# Reading a minibinder's interface with a GyrI-like protein

A tyrosine on one of the target's helices, reached by both an isoleucine and a phenylalanine of the starting binder, is the landmark of this site. The target is a GyrI-like domain-containing protein from Alphaproteobacteria, possibly a single domain of it, and the binder has 63 residues and three helices.

Target sequence: MRRVGRPTFATGNDFVKYDIKVQEHAARPALVIKGKIKIEQAGDAIGGNIGAVGGYLEKAGVPPAGAPFTRTYQFADGVLDCESGFPLAQPVKSQGKFVATELPKATVATTVHVGDQASSEKAYEALHAWMAANGKQPAGAPWEVYVADDRMEIYFPIR

Starting binder: MKEFKFSKAFRKAIKKNLSEGNALGIALFWLLSKYDDPEEAYKEYKKLVKKFKKKKKKKKKKK

All structures and effects on binding here are computed from a model of the interface, and none is measured. Each variant is compared with the parent sequence, the best design up to that point.

## 1. Position 28

Leu28, in the binder's second helix, rests against target Glu121. What happens with tyrosine in its place?

Result: The variant ranks far lower, and the model cannot place it reliably on the target. With no contacts to inspect, the cause is unclear, and it may be specific to this parent sequence.

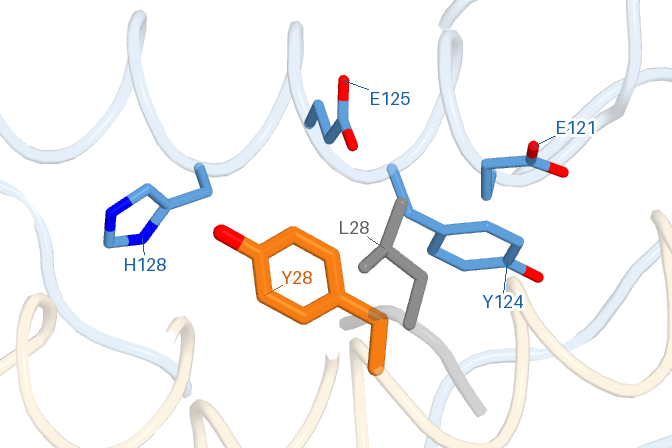
Tyrosine in place of Leu28 near target Glu121 and Glu125, with the old side chain gray, the new one orange and target residues blue. Dashes in these pictures mark polar contacts in a single prediction; the text follows the consensus of the predictions, so the two can differ.

## 2. Position 29

Binder Phe29 sits among target Tyr124, Leu127, His128, Met131, Pro138 and Phe156. How does leucine fare here?

Result: Predicted binding is much weaker, with no dependable binding position. Leucine is hydrophobic too, but probably cannot fill this pocket as a broad, flat ring does.

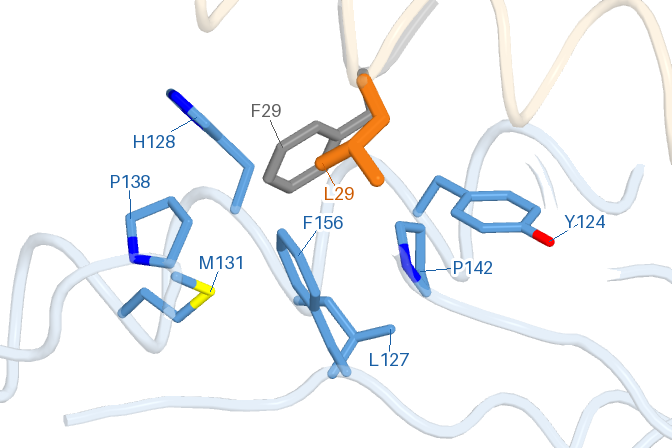
Leucine in place of Phe29, with target Tyr124, His128, Met131 and Phe156.

## 3. Position 27

Ala27, on the same binder helix, touches target Phe75. What does valine in its place do?

Result: The modelled interface improves, and Val27 joins the parent sequence. It still meets Phe75, while binder Ala23 gains target Ala42 and binder Ile26 gains target Pro142. A little more hydrophobic bulk against the ring may seat the helix better.

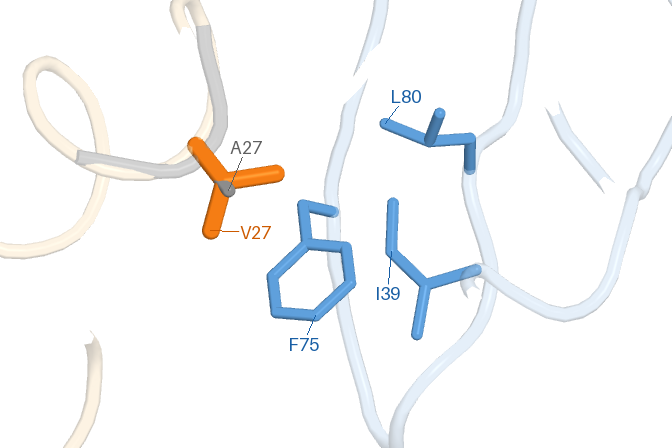
Valine in place of Ala27, with target Ile39, Phe75 and Leu80.

## 4. Position 26

Binder Ile26 contacts target Thr72, Tyr124 and Pro142. How does its isomer, leucine, compare?

Result: This variant is predicted to bind far more weakly. Leucine keeps the same partners, but binder Glu3 and Phe4 lose contacts with the target loop around Pro64. Different branching may disturb the fit, though the local contacts do not show how.

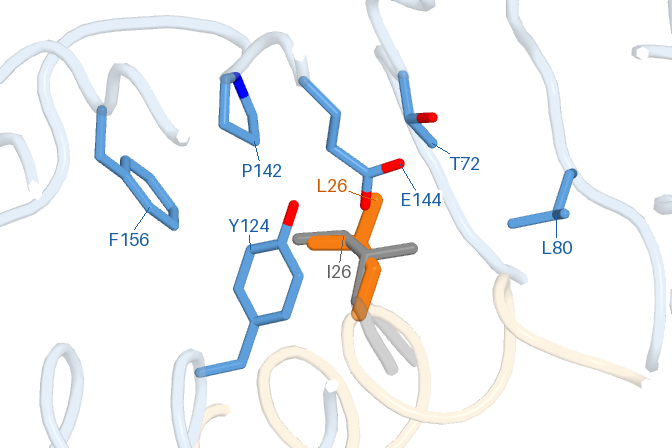
Leucine in place of Ile26, with target Thr72, Tyr124 and Pro142.

## 5. Position 32

Further along the second helix, binder Leu32 leans on target His128. What follows from putting tyrosine there?

Result: The modelled interface deteriorates sharply, leaving no trustworthy arrangement of the complex. A rigid ring may be a poor match for a space that suits leucine's shape.

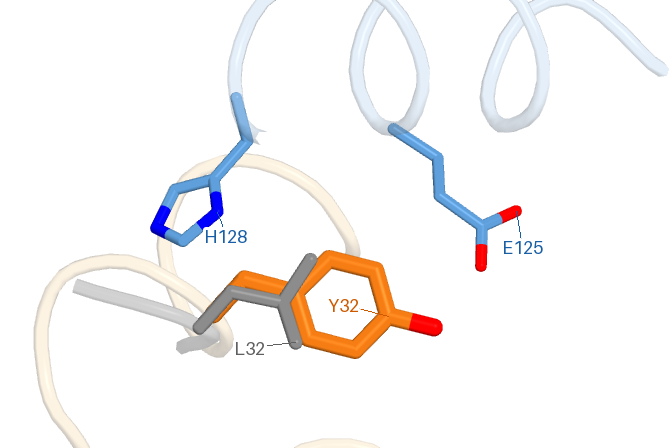
Tyrosine in place of Leu32 near target Glu125 and His128, with the variant overlaid on the earlier design's pose.

## 6. Positions 10 and 27

Phe10, in the binder's first helix, touches target Pro68, Val147 and Ala148, and binder Val27 touches target Phe75. What about tyrosine in place of Phe10 together with phenylalanine in place of Val27?

Result: The pair ranks far lower, and its placement is uncertain. Either the hydroxyl at 10 or the ring at 27 could crowd the interface, but their effects cannot be separated.

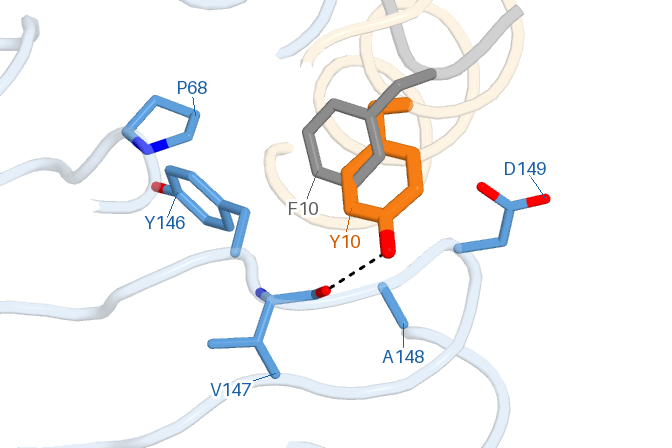
Tyrosine in place of Phe10, with target Pro68, Tyr146 and Val147.

## 7. Position 3

Glu3, in the binder's opening loop, lies against target Pro63. How does phenylalanine do in its place?

Result: Binding is predicted to be weaker. The ring still touches only Pro63, and binder Ala23 loses target Ala42. The change probably exposes hydrophobic surface for little return.

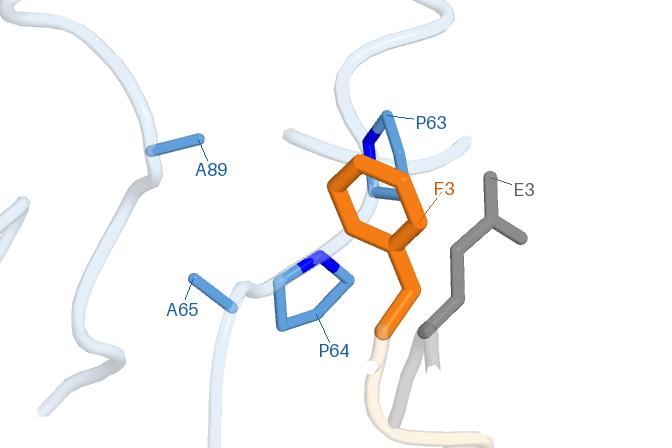
Phenylalanine in place of Glu3, with target Pro63 and Pro64.

## 8. Position 28

Binder Leu28 lies against target Glu121. What is the effect of glutamine in place of this leucine?

Result: The variant ranks much lower, with no reliable docking. Although glutamine can hydrogen-bond to glutamate, the nonpolar surface it gives up may matter more.

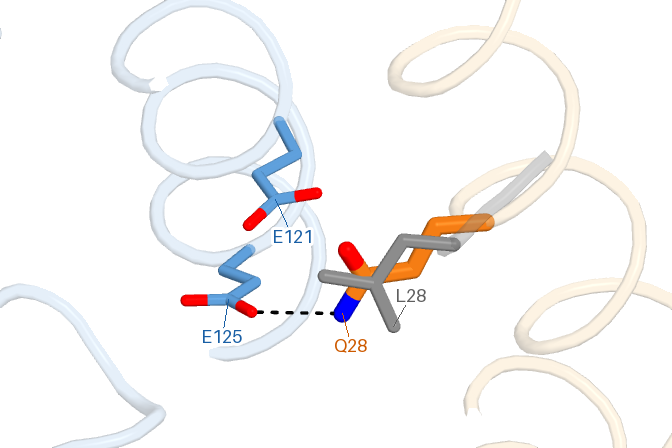
Glutamine in place of Leu32's helix neighbour Leu28, with target Glu121 and Glu125.

## 9. Position 32

How does the design respond to histidine in place of binder Leu32, beside target His128?

Result: Much weaker binding is predicted, and the model settles on no convincing complex. This ring is smaller than tyrosine's, suggesting that shape or polarity matters as well as size.

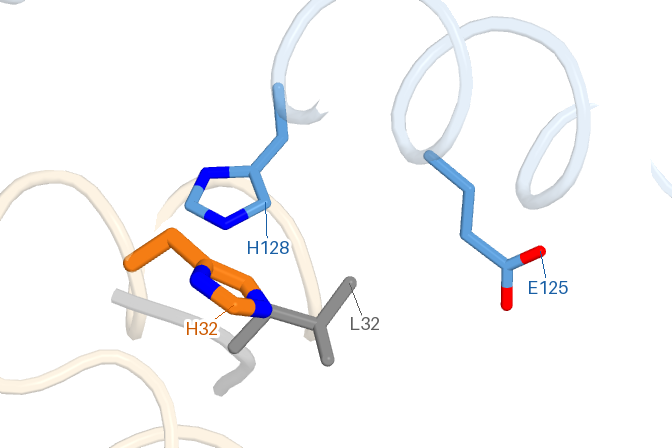
Histidine in place of Leu32, with target Glu125 and His128.

## 10. Position 23

Ala23, in the loop before the binder's second helix, touches target Ala42. What comes of phenylalanine in its place?

Result: The variant is predicted to bind more tightly, so Phe23 is carried forward. Its ring spreads across target Ile39, Ala42 and Gly43, where small residues probably leave room to bury it. The gain comes despite a lost hydrogen bond between binder Ser19 and target Asp44.

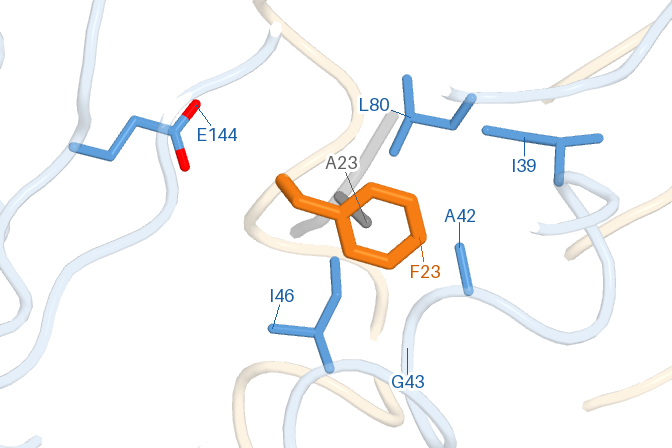
Phenylalanine in place of Ala23, with target Ile39, Ala42 and Gly43.

## 11. Positions 42 and 59

In the binder's third helix, Tyr42 hydrogen-bonds to target Glu125, while Lys59 now has no consistent partner. What if both become arginine?

Result: This variant ranks higher, and both changes enter the parent sequence. Arg42 forms a salt bridge with Glu125, and Arg59 only grazes target Glu40, Gln41 and Asp44. Binder residues 17, 22 and 23 also gain hydrogen bonds to target Gln117 or Ala118. Charge pairing is a plausible reason, but neither arginine is tested alone.

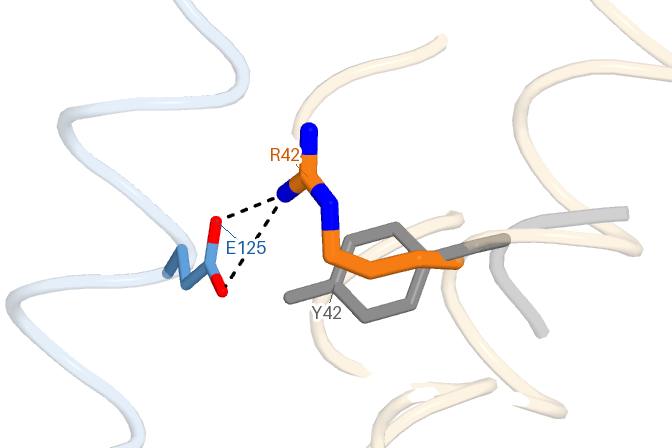
Arginine in place of Tyr42, with target Glu125.

## 12. Position 32

Binder Leu32 now touches both target Glu125 and His128. How does valine fare in its place?

Result: The modelled interface deteriorates greatly. Valine keeps His128 but no longer reaches Glu125, and it is also less suited to a helix. Taken with tyrosine and histidine, this suggests a need for leucine's particular length and shape.

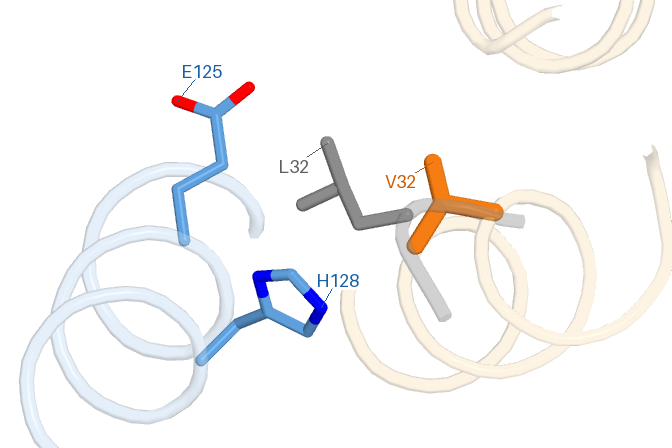
Valine in place of Leu32, with target Glu125 and His128.

## 13. Positions 22 and 28

Binder loop residue Asn22 hydrogen-bonds to target Gln117 and Ala118, and binder Leu28 touches target Glu121 and Glu125. What happens with alanine in place of Asn22 and tyrosine in place of Leu28?

Result: The ranking hardly moves, and the parent sequence stays. Ala22 touches Gln117 and bonds through its backbone to target Ser120. Tyr28 keeps both glutamates and hydrogen-bonds to Glu125. Tyrosine is thus tolerated here, unlike in variant 1, perhaps because the accumulated changes hold the binder more steadily.

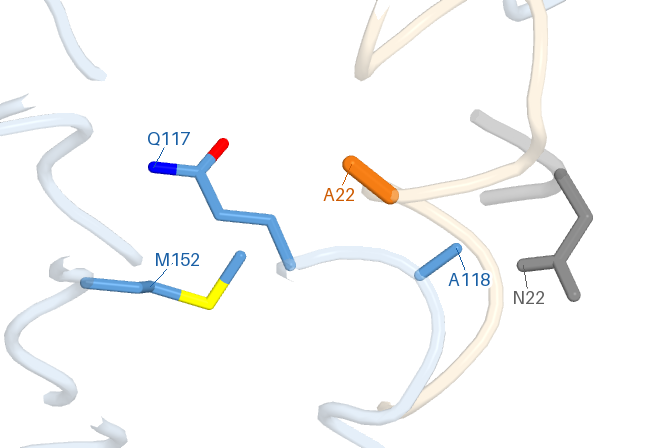
Alanine in place of Asn22 near target Gln117 and Ala118, with the old binder overlaid on the new pose.

## 14. Position 4

Phe4, in the binder's opening loop, nestles against target Pro64, Gly66, Ala67, Pro68 and Phe86. What does threonine in its place do?

Result: The design is predicted to bind far more weakly. Thr4 hydrogen-bonds to target Glu58, the binder shifts, and its Phe6 and Phe10 lose target Ile50 and Val147, respectively. The ring probably anchors this end in a way a small polar group cannot.

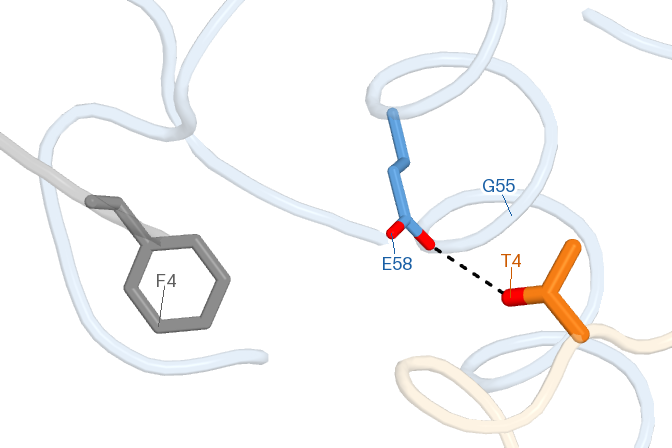
Threonine in place of Phe4 near target Gly55 and Glu58, with the old binder overlaid on the new pose.

## 15. Positions 28 and 55

Binder Leu28 meets target Glu121 and Glu125, and Lys55, in the binder's third helix, touches target Glu40. How do tyrosine in place of Leu28 and alanine in place of Lys55 fare together?

Result: Predicted binding is essentially unchanged, and neither change is kept. Both new residues retain the old partners. Tyr28 is again tolerated, this time without Ala22, and the charge at 55 seems dispensable in this combination.

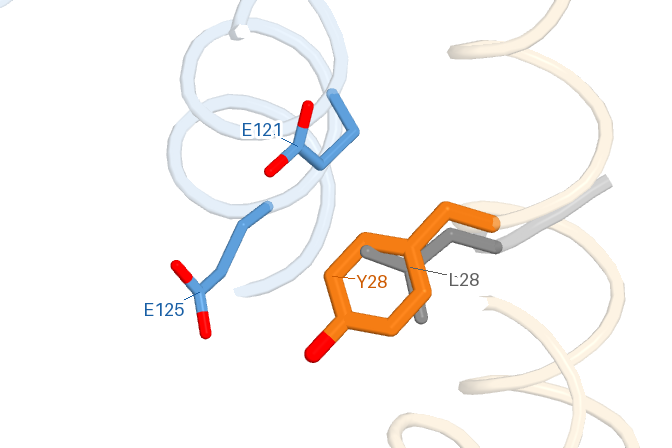
Tyrosine in place of Leu28, with target Glu121 and Glu125.

## 16. Position 16

Lys16, in the binder's first helix, has no lasting contact with the target. What does arginine do in its place?

Result: The variant ranks level with the parent sequence, which stays. Arg16 forms a salt bridge with target Asp149, but the one between binder Arg11 and target Glu58 disappears. The gain and loss may cancel.

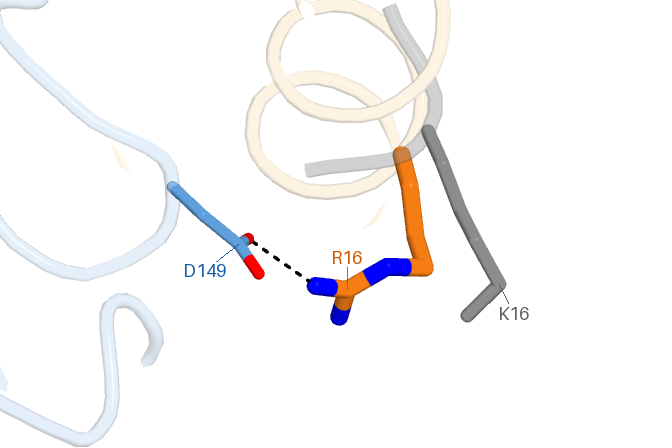
Arginine in place of Lys16, with target Asp149.

## 17. Positions 17 and 22

Binder Asn17 hydrogen-bonds to the backbone of target Gln117 and Asp149, and binder Asn22 bonds to target Gln117 and Ala118. What about arginine in place of Asn17 with alanine in place of Asn22?

Result: The modelled interface is about as good as before, and the pair is not retained. Arg17 bonds to the backbone of target Ala148 and Asp149, and the backbone of Ala22 bonds to target Ser120. These loops seem to accept alternative hydrogen-bond patterns.

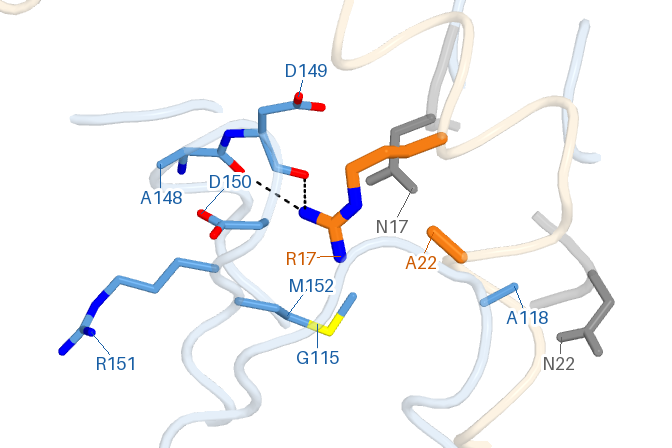
Arginine in place of Asn17 and alanine in place of Asn22, with target Ala118, Ala148 and Asp149.

## 18. Position 48

Leu48, in the binder's third helix, touches target Phe75. How does glutamine compare?

Result: Predicted binding holds steady, and the parent sequence remains. Gln48 still touches Phe75, suggesting that this contact is exposed enough to accept a polar side chain.

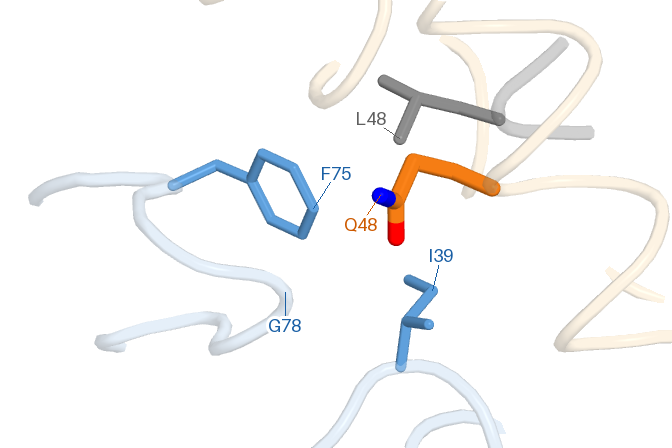
Glutamine in place of Leu48, with target Ile39 and Phe75.

## What the predictions favor

The best design overall is variant 11, which carries Phe23, Val27, Arg42 and Arg59. It ranks far higher than the starting binder, and its interface is modelled with confidence.

Final binder: MKEFKFSKAFRKAIKKNLSEGNFLGIVLFWLLSKYDDPEEARKEYKKLVKKFKKKKKKRKKKK

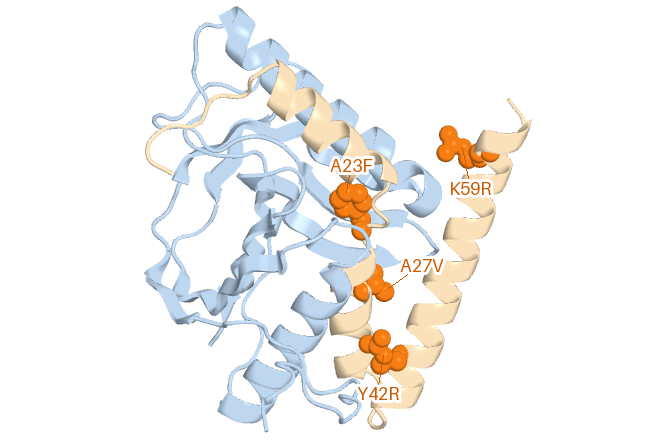
The whole final complex, with the target pale blue, the binder pale orange and side chains that differ from the start as orange spheres.

The predictions favor closely fitted hydrophobic side chains along the binder's second helix: isoleucine at 26 and phenylalanine at 29 against target Tyr124, valine at 27 against target Phe75, and leucine at 32 against target His128. They also favor aromatic rings at binder position 4, by the target's proline-rich loop, and at 23, over target Ala42 and Gly43. Binder Phe6, Phe10 and Trp30 add packing, though none is changed alone.

Arginine at binder position 42 appears to suit target Glu125, although it is tested only alongside Arg59. Binder positions 16, 17, 22, 48 and 55 look more forgiving, and an extra salt bridge does not guarantee a gain. Leucine is the safest choice at 28, where tyrosine is tolerated only in later combinations.

In the binder, the predictions argue against shrinking the rings at 4 and 29, swapping in even similar side chains at 26 and 32, placing glutamine at 28, adding phenylalanine at 3, or combining tyrosine at 10 with phenylalanine at 27.